The target is a CGNR zinc finger domain-containing protein from Rhodoferax sp.

Target sequence: MPTLETAGDLGHLGHLQQFVNTWSIPNDTRVVTDVLPGLLGDSAAWNALFPFALGAQDSHAAMLRLRDDLRATIADPSCLQGTLNAWLQKAALGMAVKVQDGLPVLHTTNPRHSAQGAILVIAMEAIGRGDWVRLKCCADCQWCFFDSSKNRSKRWCGMSKGGPEGRACGTIAKVRSFRERQKGA

Starting minibinder sequence: MEKTAKELLELIANGKGHLQNQYIEVKLLHRKAKGKEKKALEKAMKIIKKFDPGNYKKFKKDIEKLIKKL

The predicted pose of the binder on its target:
Amino acid sequence: MPTLETAGDLGHLGHLQQFVNTWSIPNDTRVVTDVLPGLLGDSAAWNALFPFALGAQDSHAAMLRLRDDLRATIADPSCLQGTLNAWLQKAALGMAVKVQDGLPVLHTTNPRHSAQGAILVIAMEAIGRGDWVRLKCCADCQWCFFDSSKNRSKRWCGMSKGGPEGRACGTIAKVRSFRERQKGA
Amino acid sequence: MEKTAKELLELIANGKGHLQNQYIEVKLLHRKAKGKEKKALEKAMKIIKKFDPGNYKKFKKDIEKLIKKL
């Protein structure tokens, strides 16, 4: 289902999801769509989508690499330590302590106010809440989605394409597997 | 690589692709466009923002009317 809903349903994690989803390969077209280069070249379009502005540190090359590296770590968590920690070191993020509900908590800060830093703060907070493991790339169309299922077992985004007559991701794979098993019988 | 406004709206009307990214593509084209094309893309953005999956037939027809103006 197409949606123009903001990150409100997932809080700030929705903005990270939106950033990662600037690259996509829909299951009905199988043609890569990458809207990030256009957004990086148009700050008004960028600002309409993200609550953090592009700064001087946010070169086009760095932003494209960050998006691709985040997609890689979502797709393969074994890359997380090496990839994300390298980005954290470059971003010059800070740490702050505050009290929430009577308890001290650590927060990651972004003193440079870079878009890279803002995205990395969101990632760090999602990791701290245990939500990062629920971000997944769809096994069919590679769309990054949030798996809210009890056992964190979803593999497909469930998006339908082609309006009411389109097929959801996962449906195509299940039908293909069934047909292959029938051929073997 | 770069789709024309007509090509993009045809994909949208036929429900092909990811509408979330197609909205971004429409916005980027709109910012470059002039005249009739700019007006059509502006209307397309309004139609896409109001997308109701329960009324896909009307959505498709509204987008197709804009395609005819291009």

All structures and binding effects described here are computed predictions, not measurements.

The first design carries M1S+Y56F. Binder Met1 has no persistent contact with the target, while Tyr56, in helix 4, rests against target Gly163 and Pro164. The pair yields a gain in predicted affinity, and this design becomes the parent, the best so far and the basis for further changes. Ser1 also makes no lasting contact, and Phe56 keeps the same partners, while binder Leu19 and Leu28 lose touch with target Pro2 and Asp42, respectively. The tyrosine hydroxyl seems dispensable, but the contacts do not explain the gain, and neither change can be credited alone.

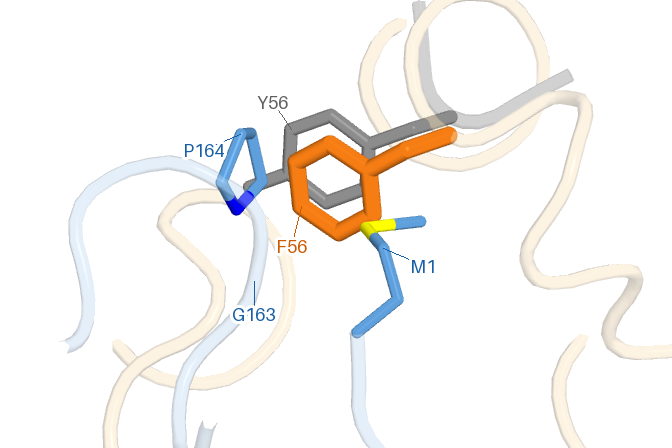
Y56F beside target Met1, Gly163 and Pro164, with the old side chain in gray, the new one in orange and target residues in blue. Throughout, dashed lines are the polar contacts of just the one model drawn; only those that persist from model to model count as bonds in the text.

H18M replaces a binder loop histidine that hydrogen-bonds to target Ser24 and lies against Pro26, Cys141, Trp143 and Lys161. Predicted binding is far weaker than that of the parent. Met18 retains much of the packing and reaches target Met159, but loses Ser24 and Cys141; elsewhere, binder Leu28 regains target Asp42. The site probably favors a ring that combines packing with a hydrogen bond, which methionine cannot offer.

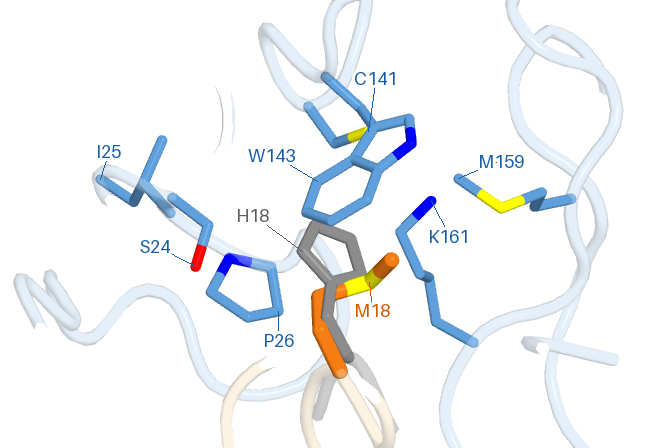
H18M among target Ser24, Pro26, Cys141, Trp143, Met159 and Lys161.

L28Y alters a helix 2 leucine that sits against target Gly38. With this change, the modelled complex appears much less stable than the parent. The binder cannot be placed reliably, so its new contacts are unknown. One possibility is that the aromatic ring is too bulky for a position so near the backbone of the target helix.

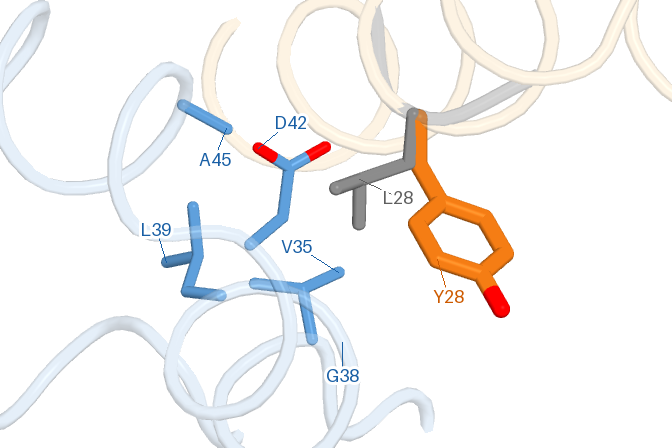
L28Y laid onto the parent's pose, near target Val35, Gly38, Leu39 and Asp42.

L28A+F51L shortens the same leucine facing target Gly38 and replaces a binder loop phenylalanine that touches target Met1. Together, the changes are predicted to impair binding severely. No dependable bound structure emerges. Lost nonpolar packing is a plausible cause, although the effects of the two changes cannot be separated.

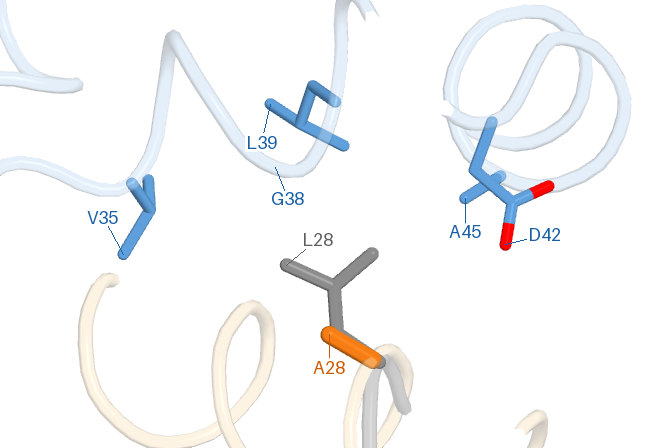
L28A superimposed on the parent's pose, near target Val35, Gly38, Leu39 and Asp42.

Q20N removes a methylene from a helix 2 glutamine that contacts target Leu4 and Trp143. Against the parent, the computed outcome is strongly negative for binding. Asn20 keeps Trp143 and trades Leu4 for a hydrogen bond to the backbone of target Thr3, while binder His18 stops packing against target Ser24. The new bond may come with an unfavorable local shift, though the contacts leave the size of the loss unexplained.

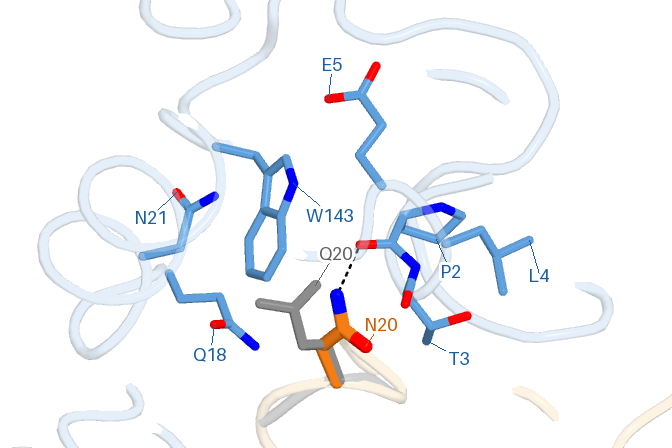
Q20N with target Thr3, Leu4, Gln18 and Trp143.

K27L exchanges a helix 2 lysine that leans on target Ala45. Relative to the parent, the predicted binding outcome is a gain, and this design becomes the new parent. Leu27 holds Ala45 and adds target Leu49. A nonpolar side chain likely suits this hydrophobic face of the target helix better than a charged one.

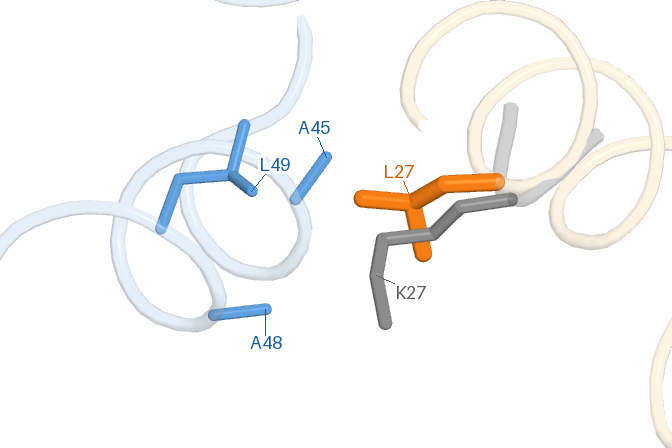
K27L facing target Ala45, Ala48 and Leu49.

Q20I puts a branched, nonpolar residue in place of binder Gln20, which in this parent touches target Met1 and Trp143. The result is a large loss of predicted affinity. Ile20 retains only Trp143, and the backbone of binder Gly17 loses its hydrogen bond to target Asp28. Branching near the backbone may disturb the seating of the adjacent binder loop.

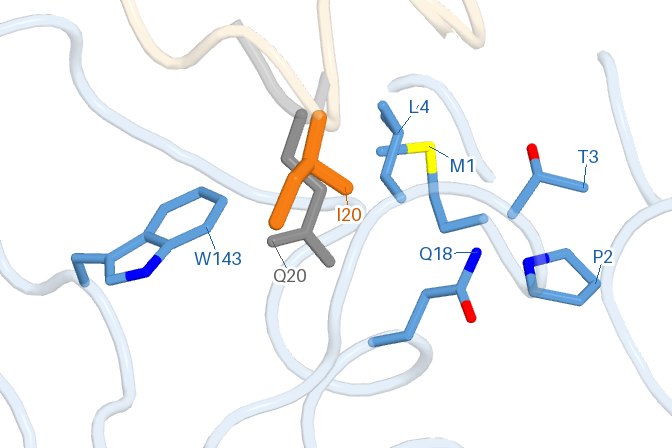
Q20I with target Met1, Leu4, Gln18 and Trp143.

L28E introduces an acid where binder Leu28 now meets target Gly38 and Leu39. This design is expected to bind far more weakly than the parent. Its placement on the target is too uncertain to assign contacts. A carboxylate would probably be costly to bury here and might also be repelled by target Asp42.

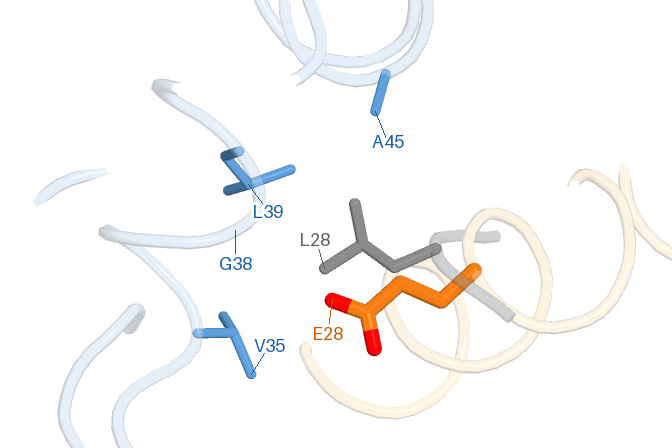
L28E near target Val35, Gly38, Leu39 and Ala45.

Q20E swaps the amide of binder Gln20, next to target Met1 and Trp143, for an acid of similar shape. The modelled complex appears about as stable as the parent, which is retained. Glu20 keeps Trp143 but not Met1, and binder Lys16 gains a contact with target Asp28. Neither the amide nor its contact with Met1 seems essential.

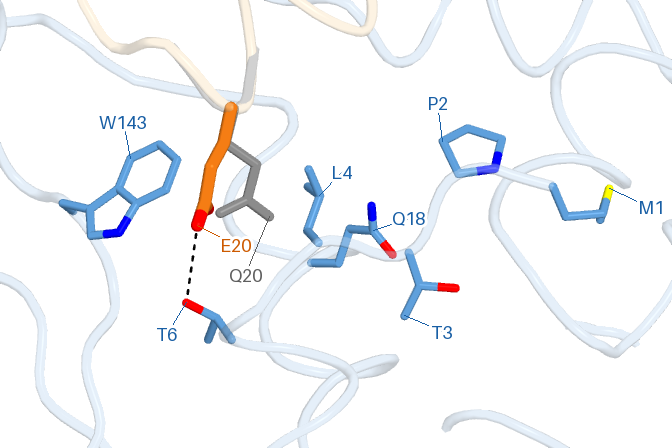
Q20E with target Met1, Leu4, Thr6 and Trp143.

E25D+I48V shortens two binder residues: Glu25 in helix 2, which lies on target Val35, and Ile48 in helix 3, which touches target Met1. The pair is predicted to impair binding. Asp25 only grazes Val35, and Val48 contacts target Leu4 instead. Binder Gln20 picks up target Gln18, while binder Asn21 gains target Thr22 and loses Trp143. Thinner packing on Val35 and Trp143 may be responsible, but neither change is tested alone.

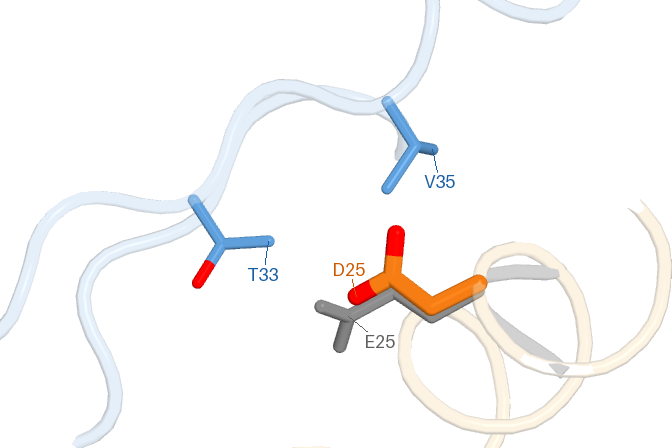
E25D beside target Thr33 and Val35.

L28R places a long, basic side chain where binder Leu28 covers target Gly38 and Leu39. The computed effect on binding is sharply negative compared with the parent. Arg28 stays against Gly38, hydrogen-bonds to its backbone and forms a salt bridge with target Asp42. However, the Leu39 contact disappears, as does that between binder Asn21 and target Trp143. The added polar interactions apparently cannot replace the fit of leucine.

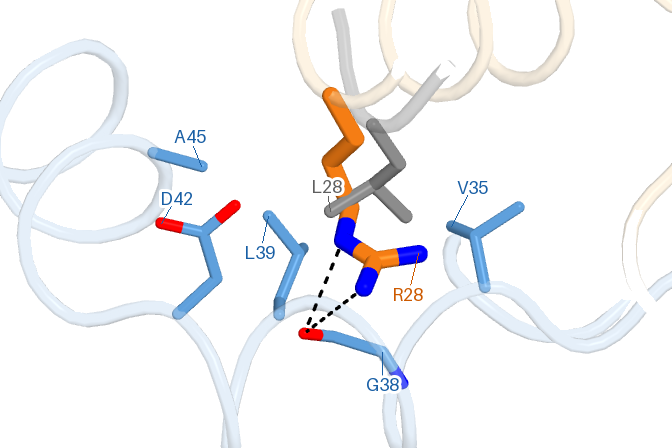
L28R near target Gly38, Leu39 and Asp42.

E25Q+K49E neutralizes binder Glu25, which rests on target Val35, and reverses the charge of Lys49, a helix 3 residue with no sustained target contact. With the parent as the reference, predicted binding is essentially unchanged, and the pair is not carried forward. Gln25 still lies on Val35, and Glu49 finds no steady partner. This suggests that reach matters more than charge at binder position 25.

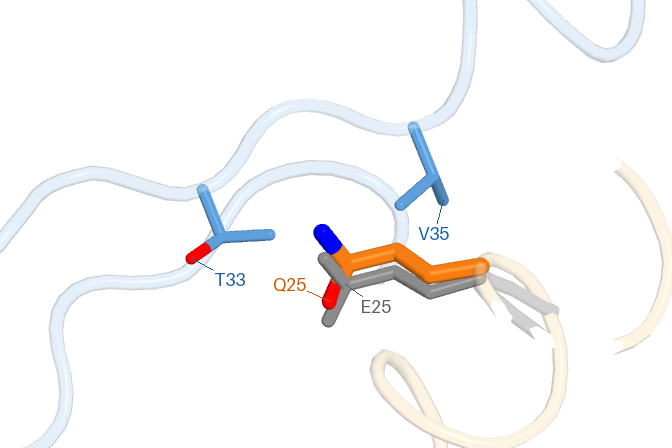
E25Q beside target Thr33 and Val35.

Y23F+L27M changes two helix 2 residues: Tyr23, which touches target Met1, and Leu27, which contacts target Ala45 and Leu49. Predicted affinity is level with that of the parent, which stays in place. Met27 preserves both contacts, Phe23 has no consistent partner, and binder Leu28 loses target Leu39. Methionine seems able to fill the same hydrophobic role as leucine at position 27, although offsetting effects cannot be excluded.

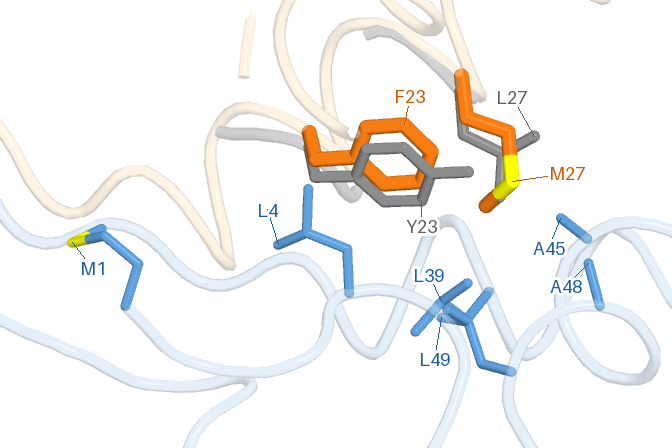
Y23F+L27M with target Met1, Leu4, Leu39, Ala45 and Leu49.

Q20P introduces proline near the start of helix 2, where Gln20 contacts target Met1 and Trp143. Modelled binding is on par with that of the parent, and the change is not adopted. Pro20 keeps Trp143, and binder Asn21 gains a hydrogen bond to the backbone of target Thr22. Proline is often tolerated in the first turn of a helix, which may apply here. Neither length nor polarity alone explains why proline and glutamate are accepted while asparagine and isoleucine are not.

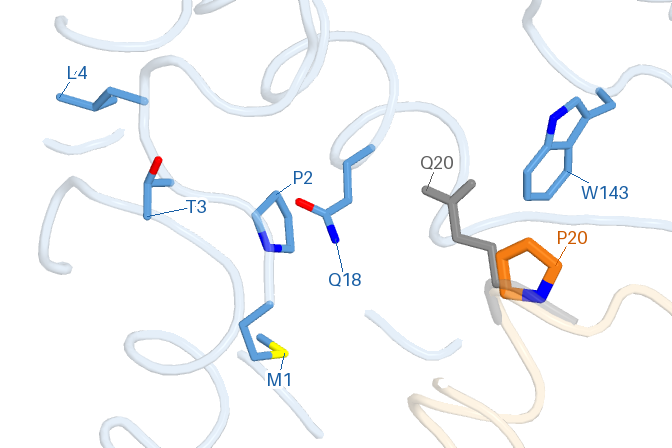
Q20P with target Met1, Leu4, Gln18 and Trp143.

N21F+R31I makes two polar helix 2 positions hydrophobic. Binder Asn21 hydrogen-bonds to target Ser24 and the backbone of target Asn21, and also touches Trp143; binder Arg31 lies against target Asp42 in a salt bridge. The changes are predicted to weaken binding greatly. No trustworthy arrangement of the complex is obtained. Loss of the polar interactions is a likely cause, perhaps with crowding by the phenyl ring, but the share of each change is unknown.

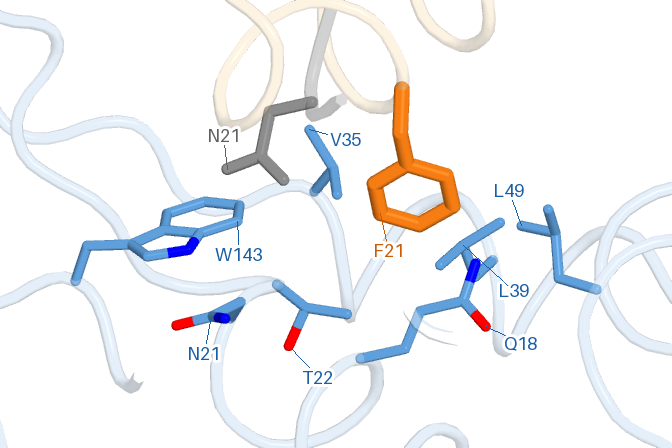
N21F among target Gln18, Asn21, Thr22, Val35 and Trp143.

The best design overall carries M1S+K27L+Y56F. It is predicted to bind far better than the starting design, and its interface is modelled with confidence.

Final sequence: SEKTAKELLELIANGKGHLQNQYIEVLLLHRKAKGKEKKALEKAMKIIKKFDPGNFKKFKKDIEKLIKKL

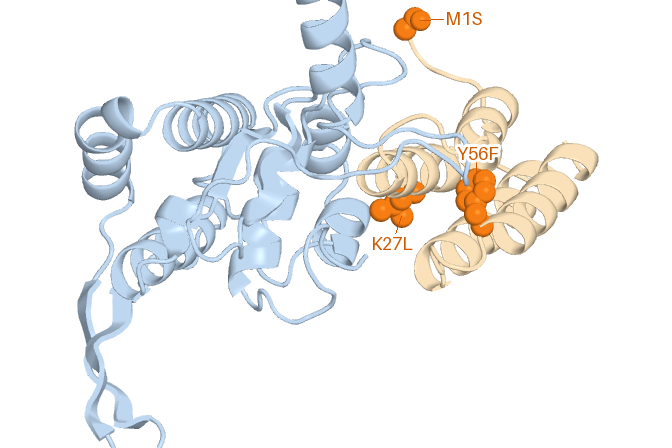
The whole final complex, with the target in pale blue, the binder in pale orange and side chains that differ from the start as orange spheres.

The predictions favor a binder whose helix 2 presents aliphatic side chains to the target's helical surface: Ile24 against target Val35, Leu39 and Leu49, leucine or possibly methionine at position 27 against target Ala45 and Leu49, and Leu28 against target Gly38 and Leu39. Tyrosine, glutamate and arginine are strongly disfavored at binder position 28, as is alanine when paired with F51L. Binder position 25 appears to need the reach of glutamate or glutamine.

Beside this patch, the predictions favor keeping the polar contacts: binder His18 and Asn21 both hydrogen-bond to target Ser24 and touch Trp143, and binder Arg31 pairs with target Asp42. Of these, only His18 is tested alone. The backbones of binder Gly15 and Gly17 add hydrogen bonds to target Gly162 and Asp28, respectively, and binder Phe56 supplies a ring against target Gly163. Binder position 20 accepts glutamine, glutamate or proline, whereas asparagine and isoleucine are best avoided. An added hydrogen bond or salt bridge does not ensure better predicted binding when existing packing is lost with it.